# Engineering a Nanobody Against a Bacterial Glutaredoxin

Target glutaredoxin: MNKAIVYTSATCPYCVKAKRLLQMLNIEFEEINCDENFDEMCANLSQKYNQPCISTVPQIIINDNYVGGYDDLEHLYKTNELDRILN

Starting nanobody: QVQLVESGGALVQPGGSLRLSCAASGFDFRYSVFRWYRQAPGKEREWVAGIGLTNSSTKYEDSVKGRFTISRDDARNTVYLQMNSLKPEDTAVYYCAKVEFDPDEPDYEYWGQGTQVTVSS

Computed backbone of the complex, before any changes:
Amino acid sequence: MNKAIVYTSATCPYCVKAKRLLQMLNIEFEEINCDENFDEMCANLSQKYNQPCISTVPQIIINDNYVGGYDDLEHLYKTNELDRILN
Amino acid sequence: QVQLVESGGALVQPGGSLRLSCAASGFDFRYSVFRWYRQAPGKEREWVAGIGLTNSSTKYEDSVKGRFTISRDDARNTVYLQMNSLKPEDTAVYYCAKVEFDPDEPDYEYWGQGTQVTVSS
């Protein structure tokens, strides 16, 4: 079973696109709204996944692998690299 | 050009089993997403099951959960629907579909011709 986490904010067009792509791929996901703790979320994610400066939404994790934003997810899909992180 | 050809539909008694096949060609099967739909007489076509890029990426309509299993065989370019514990209400034409994702527009689907499943009461 594949599981993702999507960190989002209100009125985020790329967050909508990310969720649509995950839904099409049948990847279950938890959505975490970060409107009230955005800077804390960014700092925590940067540390947890050893990234230099996370500062945007969406942020996408699949099966505990850091993917990045919508453009990163779309790239893995279009280049046929998603199967490396799917069960 | 995308081709999807369903087969395996038959007349079966209630409680029986069938396996439907969807043979695919004209596109890269390994990186495609598939769904099964069905249409009973006088009803709208309804979604039954979907499969993503792997056999672990499956979803089911509530009425078929635990009875139907969708799977894929990438070596044979074929999607399967294993149907167990069949009921008269499962009687329908079953269609295989391939999904085309568009980030800015509703997804488009390519459809096969369908295969008839009849469960006699």

The site centred on a target helix bearing Lys17, Arg20, Leu21, Met24 and Leu25, together with the following loop at Asn26 and both ends of the target chain. The nanobody's CDR3 loop met the helix, placing Phe101 against its nonpolar side chains and Asp104 and Asp107 against its positive charges. CDR2 bonded to the target's loop and termini, while Val33 of CDR1 rested on target Met24 and Leu25.

Binding was never measured; all structures and outcomes here were computed. Each mutant was made from the best design so far, called the template. Numbering is sequential along each chain, and residues belong to the nanobody unless assigned to the target.

## Asp104Asn + Pro106Glu

Predicted binding by the Asp104Asn + Pro106Glu mutant resembled that of the template. The salt bridge from Asp104 to target Lys17 became a hydrogen bond, suggesting that a neutral polar partner could serve there. Position 106 only grazed target Arg20 in either form. The starting design remained the template.

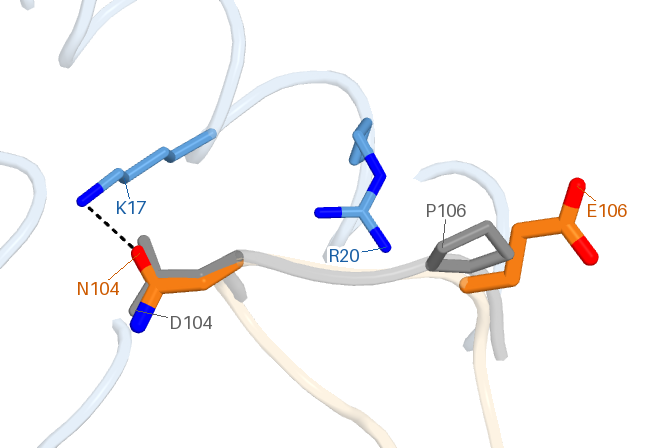
Asp104Asn + Pro106Glu near target Lys17 and Arg20, with old side chains in gray, new ones in orange and target residues in blue. Only one of the repeated predictions is pictured each time, with dashes for its possible hydrogen bonds; the discussion ignores those that don't recur across predictions.

## Arg30Lys + Ser57Leu

Swapped into the template, Arg30Lys + Ser57Leu boosted predicted binding. Leu57 gave up the serine's hydrogen bond to target Asn2, kept the backbone bond to target Asn26, and packed against target Asn2, Asn26, Ile27 and Leu86. Lys30 merely brushed target Asp83, where arginine had made no lasting contact. The added packing was the likelier cause, although neither substitution was tested alone. Both were carried forward.

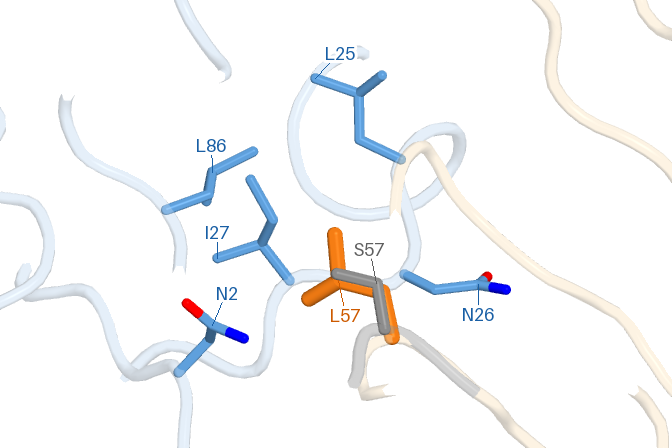
Ser57Leu beside target Asn2, Asn26, Ile27 and Leu86.

## Ser56Phe + Asp104Gly

With the template as the baseline, Ser56Phe + Asp104Gly sharply lowered predicted affinity. The mutant could not be placed reliably on the target and was discarded. Ser56 had hydrogen-bonded to target Asn2 and the backbone of target Asn87, while Asp104 had paired with target Lys17. Neither new side chain can form such bonds, so either loss may have mattered.

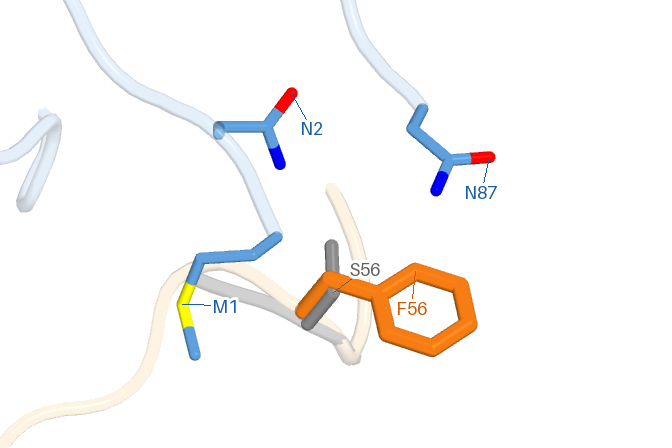
Ser56Phe near target Met1, Asn2 and Asn87.

## Arg35Leu + Gly50Gln

For Arg35Leu + Gly50Gln, the prediction was a large impairment, with no dependable binding mode. Arg35 had lightly touched target Met24, and Gly50 had made a backbone hydrogen bond to target Asn26. A side chain at position 50 may have obstructed that close approach, though the loss of arginine could also have contributed. Neither substitution was kept.

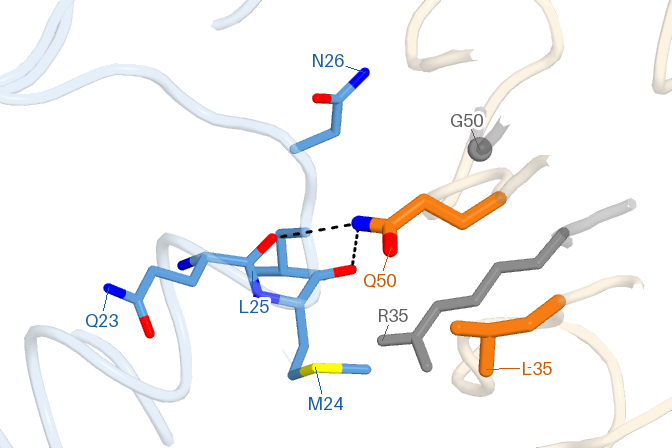
Arg35Leu + Gly50Gln alongside target Gln23, Met24, Leu25 and Asn26.

## Ile51Tyr + Thr54Arg

With Ile51Tyr + Thr54Arg, the modelled association seemed to hold steady. Thr54 had hydrogen-bonded to the backbone of target Asn87. Arg54 bonded to the backbones of target Leu86 and Asn87, packed against both, and formed a salt bridge with target Asp83. Position 51 still only skimmed target Asn26. The extra contacts brought no clear benefit, perhaps because immobilizing and desolvating arginine is costly, and the template was retained.

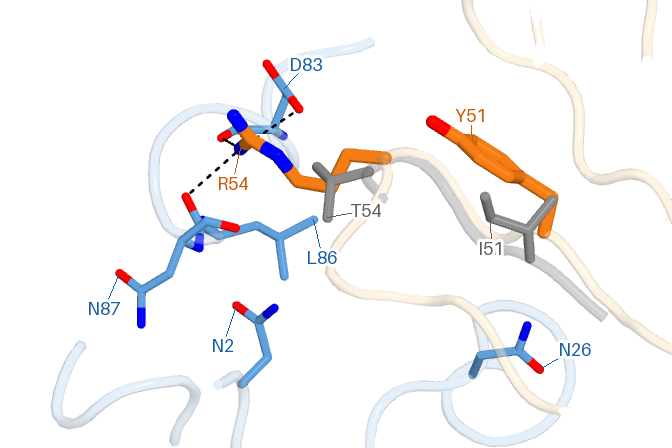
Ile51Tyr + Thr54Arg with target Asn26, Asp83, Leu86 and Asn87.

## Thr58Arg + Lys59Arg

If tested, Thr58Arg + Lys59Arg would be expected to come out behind the template. Position 58 lost its faint contact with target Asn26, whereas Arg59 lay against that residue as lysine had. Leu53 even gained packing against target Leu82, so the contacts did not readily explain the decline. The pair was dropped.

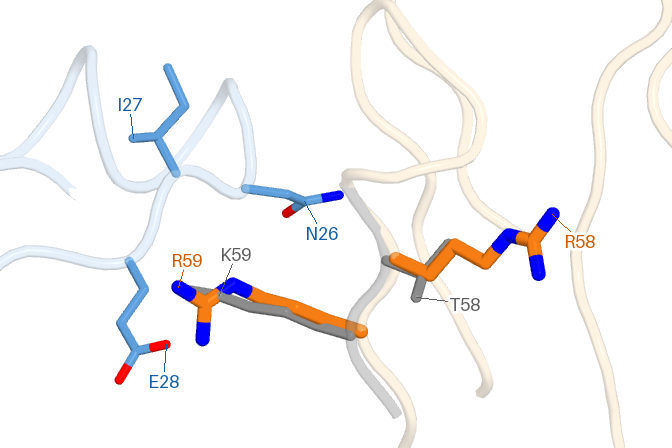
Thr58Arg + Lys59Arg beside target Asn26, Ile27 and Glu28.

## Leu53Phe + Phe101Tyr

Computed binding by the Leu53Phe + Phe101Tyr mutant trailed that of the template. Position 53 stayed on target Leu25 but exchanged target Leu86 for Tyr77 and Leu82. Tyr101 kept target Leu21 and Met24, reached target Tyr77 and hydrogen-bonded to target Tyr70, but no longer packed against target Arg20. Thr54 also lost its bond to target Asn87. The larger side chains may have shifted the loops unfavorably, and neither was adopted.

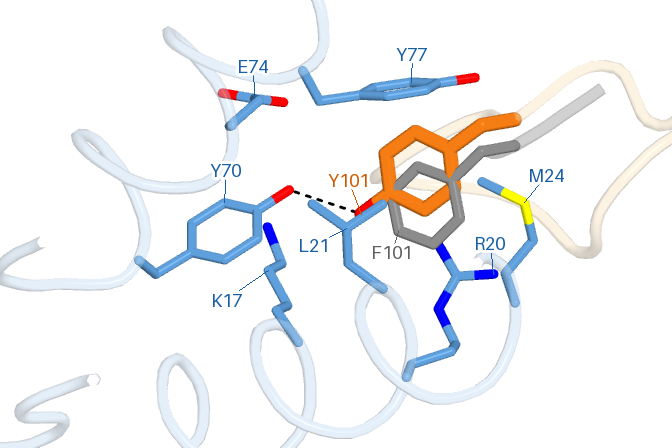
Phe101Tyr among target Arg20, Leu21, Met24, Tyr70 and Tyr77.

## Tyr108Lys

Introduced into the template, Tyr108Lys strengthened predicted binding. Neither residue at this CDR3 position made persistent contact with the target, but Phe101 gained packing against target Tyr77. The effect was therefore probably indirect, perhaps through an adjustment in the shape of the loop. Lys108 joined the template.

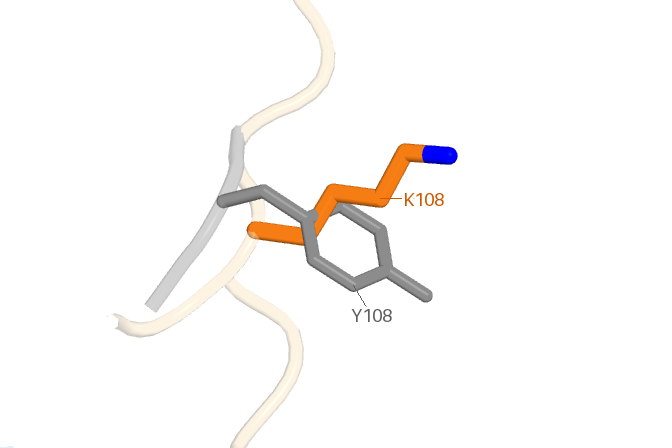
Tyr108Lys, with no target residue near enough to be drawn.

## Leu57Asp

Relative to the template, Leu57Asp greatly reduced predicted affinity and left no credible bound structure. Leucine had lain against target Asn2, Asn26, Ile27 and Leu86. Aspartate is shorter and charged, and probably could not repay the cost of shedding water beside this partly nonpolar patch. Leu57 was retained.

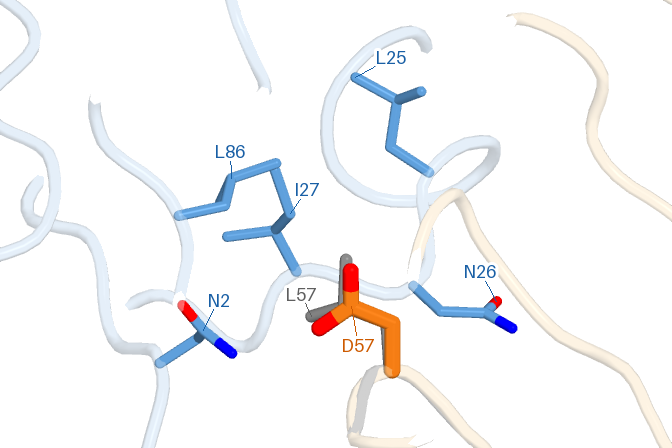
Leu57Asp overlaid on the template's pose, near target Asn2, Asn26, Ile27 and Leu86.

## Asp28Thr

For Asp28Thr, the computed result was a probable wash. This CDR1 position lost a glancing contact with target Asn80, while Val33 picked up packing against target Leu25. Position 28 appeared peripheral to the interface, and the template stayed as it was.

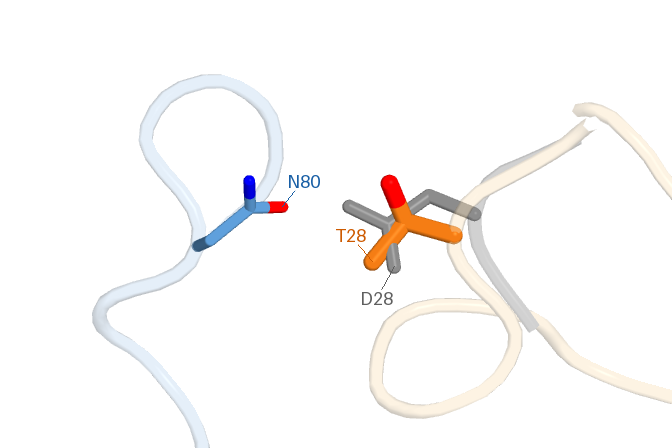
Asp28Thr near target Asn80.

## Leu53Met + Phe101Val

With Leu53Met + Phe101Val, the modelled association seemed to deteriorate severely, and the nanobody's placement became uncertain. Leu53 had rested on target Leu25 and Leu86, and Phe101 had spanned target Arg20, Leu21, Met24 and Tyr77. Valine was probably too small to cover that surface, although the more flexible methionine could have shared responsibility. The mutant was set aside.

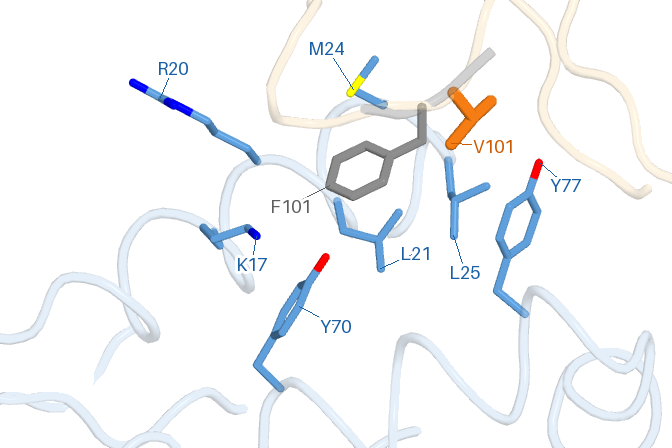
Phe101Val facing target Arg20, Leu21, Met24 and Tyr77.

## Leu57Glu + Asp104Tyr

In an experiment, Leu57Glu + Asp104Tyr would be expected to fall far behind the template. No trustworthy complex emerged, and both substitutions were rejected. Glutamate put a charge where leucine had met target Ile27 and Leu86, recalling Leu57Asp, while tyrosine removed the acidic partner of target Lys17. The two effects could not be separated.

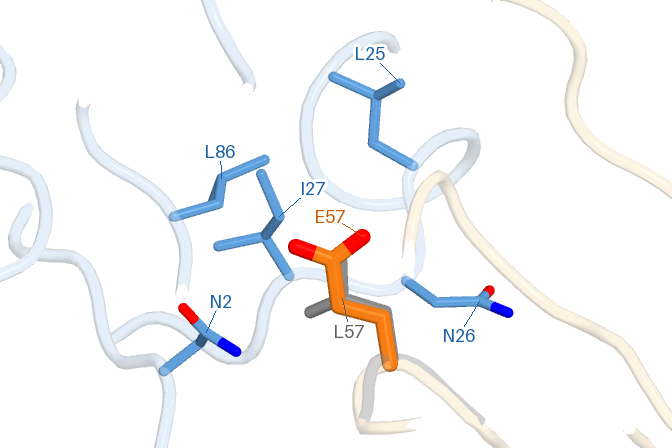
Leu57Glu overlaid on the template's pose, beside target Asn2, Asn26, Ile27 and Leu86.

## Gly50Leu + Phe101Asp

Predicted binding by the Gly50Leu + Phe101Asp mutant fell far short of the template's, with no well-defined orientation. Leucine added bulk where the Gly50 backbone had bonded to target Asn26, and aspartate replaced the ring that had covered target Leu21 and Met24. Crowding, lost nonpolar packing or both could have been responsible. The template was unchanged.

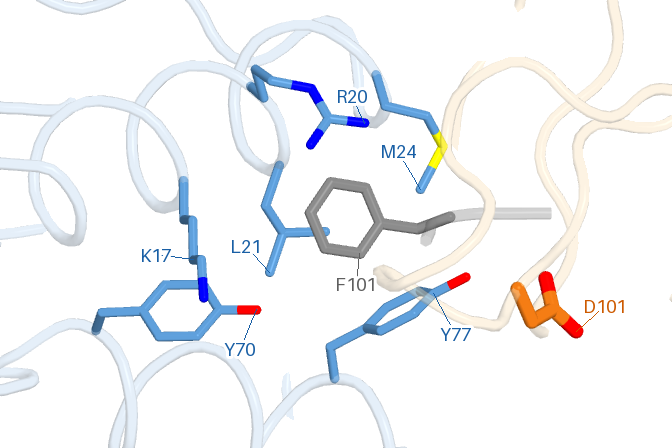
Phe101Asp overlaid on the template's pose, among target Arg20, Leu21, Met24 and Tyr77.

## Leu57Asp + Phe101Tyr

Placed in the template, Leu57Asp + Phe101Tyr severely impaired predicted binding and gave no reliable complex. Aspartate again removed the leucine packing around target Ile27, while tyrosine added a hydroxyl to the ring that had sat on the target helix. Because Leu57Asp alone had caused a large loss, this mutant revealed little about Tyr101. It was not carried forward.

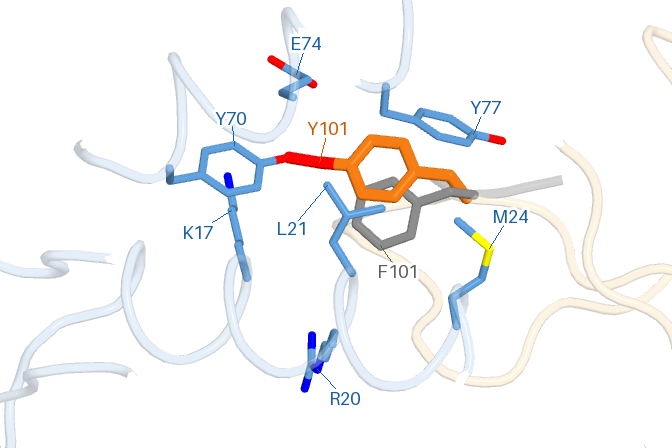
Phe101Tyr with target Arg20, Leu21, Met24, Tyr70 and Tyr77.

## Gly52Asp

Against the template baseline, Gly52Asp steeply lowered computed affinity, and no bound arrangement could be assigned with confidence. Gly52 had made only marginal contact with target Leu25 and Asn26. There may have been no room for a charged side chain, or CDR2 may have needed glycine's backbone freedom. Glycine was kept.

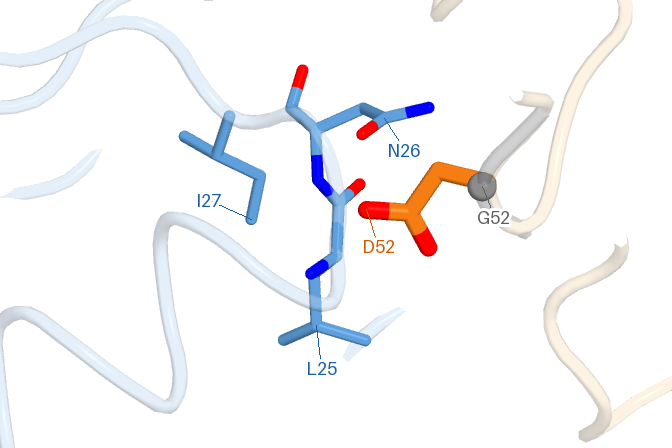
Gly52Asp overlaid on the template's pose, next to target Leu25, Asn26 and Ile27.

## Pro106Asp + Glu109Phe

For Pro106Asp + Glu109Phe, the prediction was a probable improvement. Asp106, like proline, only grazed target Arg20, and position 109 had no stable target contact before or after. Elsewhere, Arg35 gained a hydrogen bond to the backbone of target Met24, and Phe101 reached target Tyr70. The pair may have reseated CDR3, though neither substitution could be credited individually. Both were adopted.

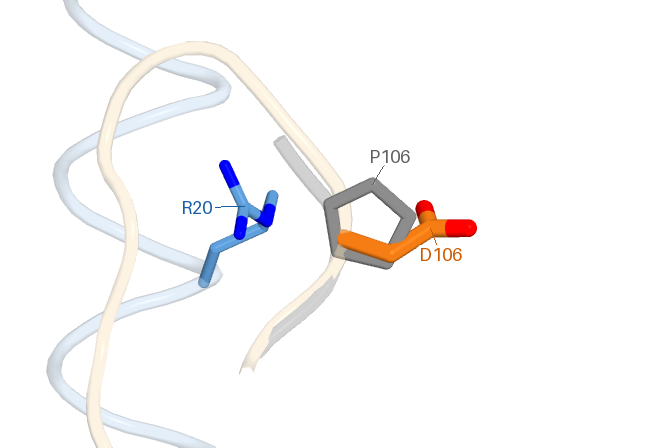
Pro106Asp beside target Arg20.

## The resulting design

The best design overall carried Arg30Lys + Ser57Leu + Pro106Asp + Tyr108Lys + Glu109Phe. Its predicted binding was far better than that of the starting nanobody, although the interface was modelled with only moderate confidence.

Final nanobody: QVQLVESGGALVQPGGSLRLSCAASGFDFKYSVFRWYRQAPGKEREWVAGIGLTNSLTKYEDSVKGRFTISRDDARNTVYLQMNSLKPEDTAVYYCAKVEFDPDEDDKFYWGQGTQVTVSS

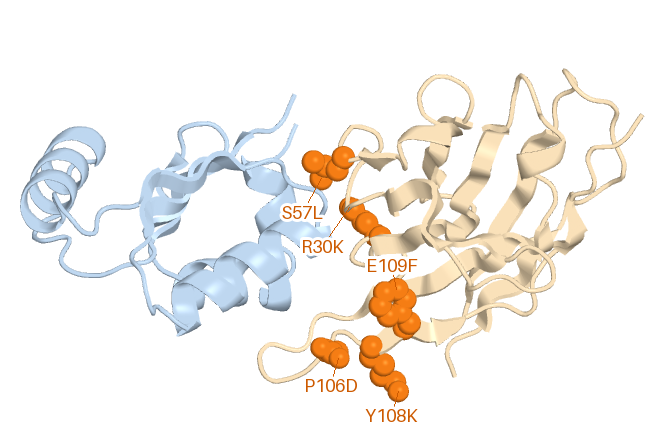
The final complex, with the target in pale blue, the nanobody in pale orange and the substituted side chains as orange spheres.

## What this target wants from a binder

The predictions favored two nonpolar anchors. Phenylalanine at position 101 covered target Arg20, Leu21, Met24, Tyr70 and Tyr77, and leucine at position 57 lay against target Asn2, Asn26 and Ile27. Val33, Leu53 and Val99 added hydrophobic cover over the patch formed by target Met24 and Leu25.

Polar contacts completed the preferred interface. Asp104 and Asp107 paired with target Lys17 and Arg20, respectively, although asparagine appeared acceptable at 104. Backbone hydrogen bonds tied CDR3 to target Arg20 and positions 50 and 57 to target Asn26. The small, polar Ser56 linked the target's termini, Arg35 bonded to the backbone of target Met24, and Lys59 paired with target Glu28.

The clearest things to avoid were aspartate at 57 and at 52, each of which caused a large predicted loss alone. Paired substitutions argued more tentatively against bulk at 50 or 56, glutamate at 57, a small or charged residue at 101, and glycine or tyrosine at 104. Beyond the direct contacts, the predictions favored lysine at 108 and the Asp106 and Phe109 pair, CDR3 changes that each coincided with broader packing by Phe101.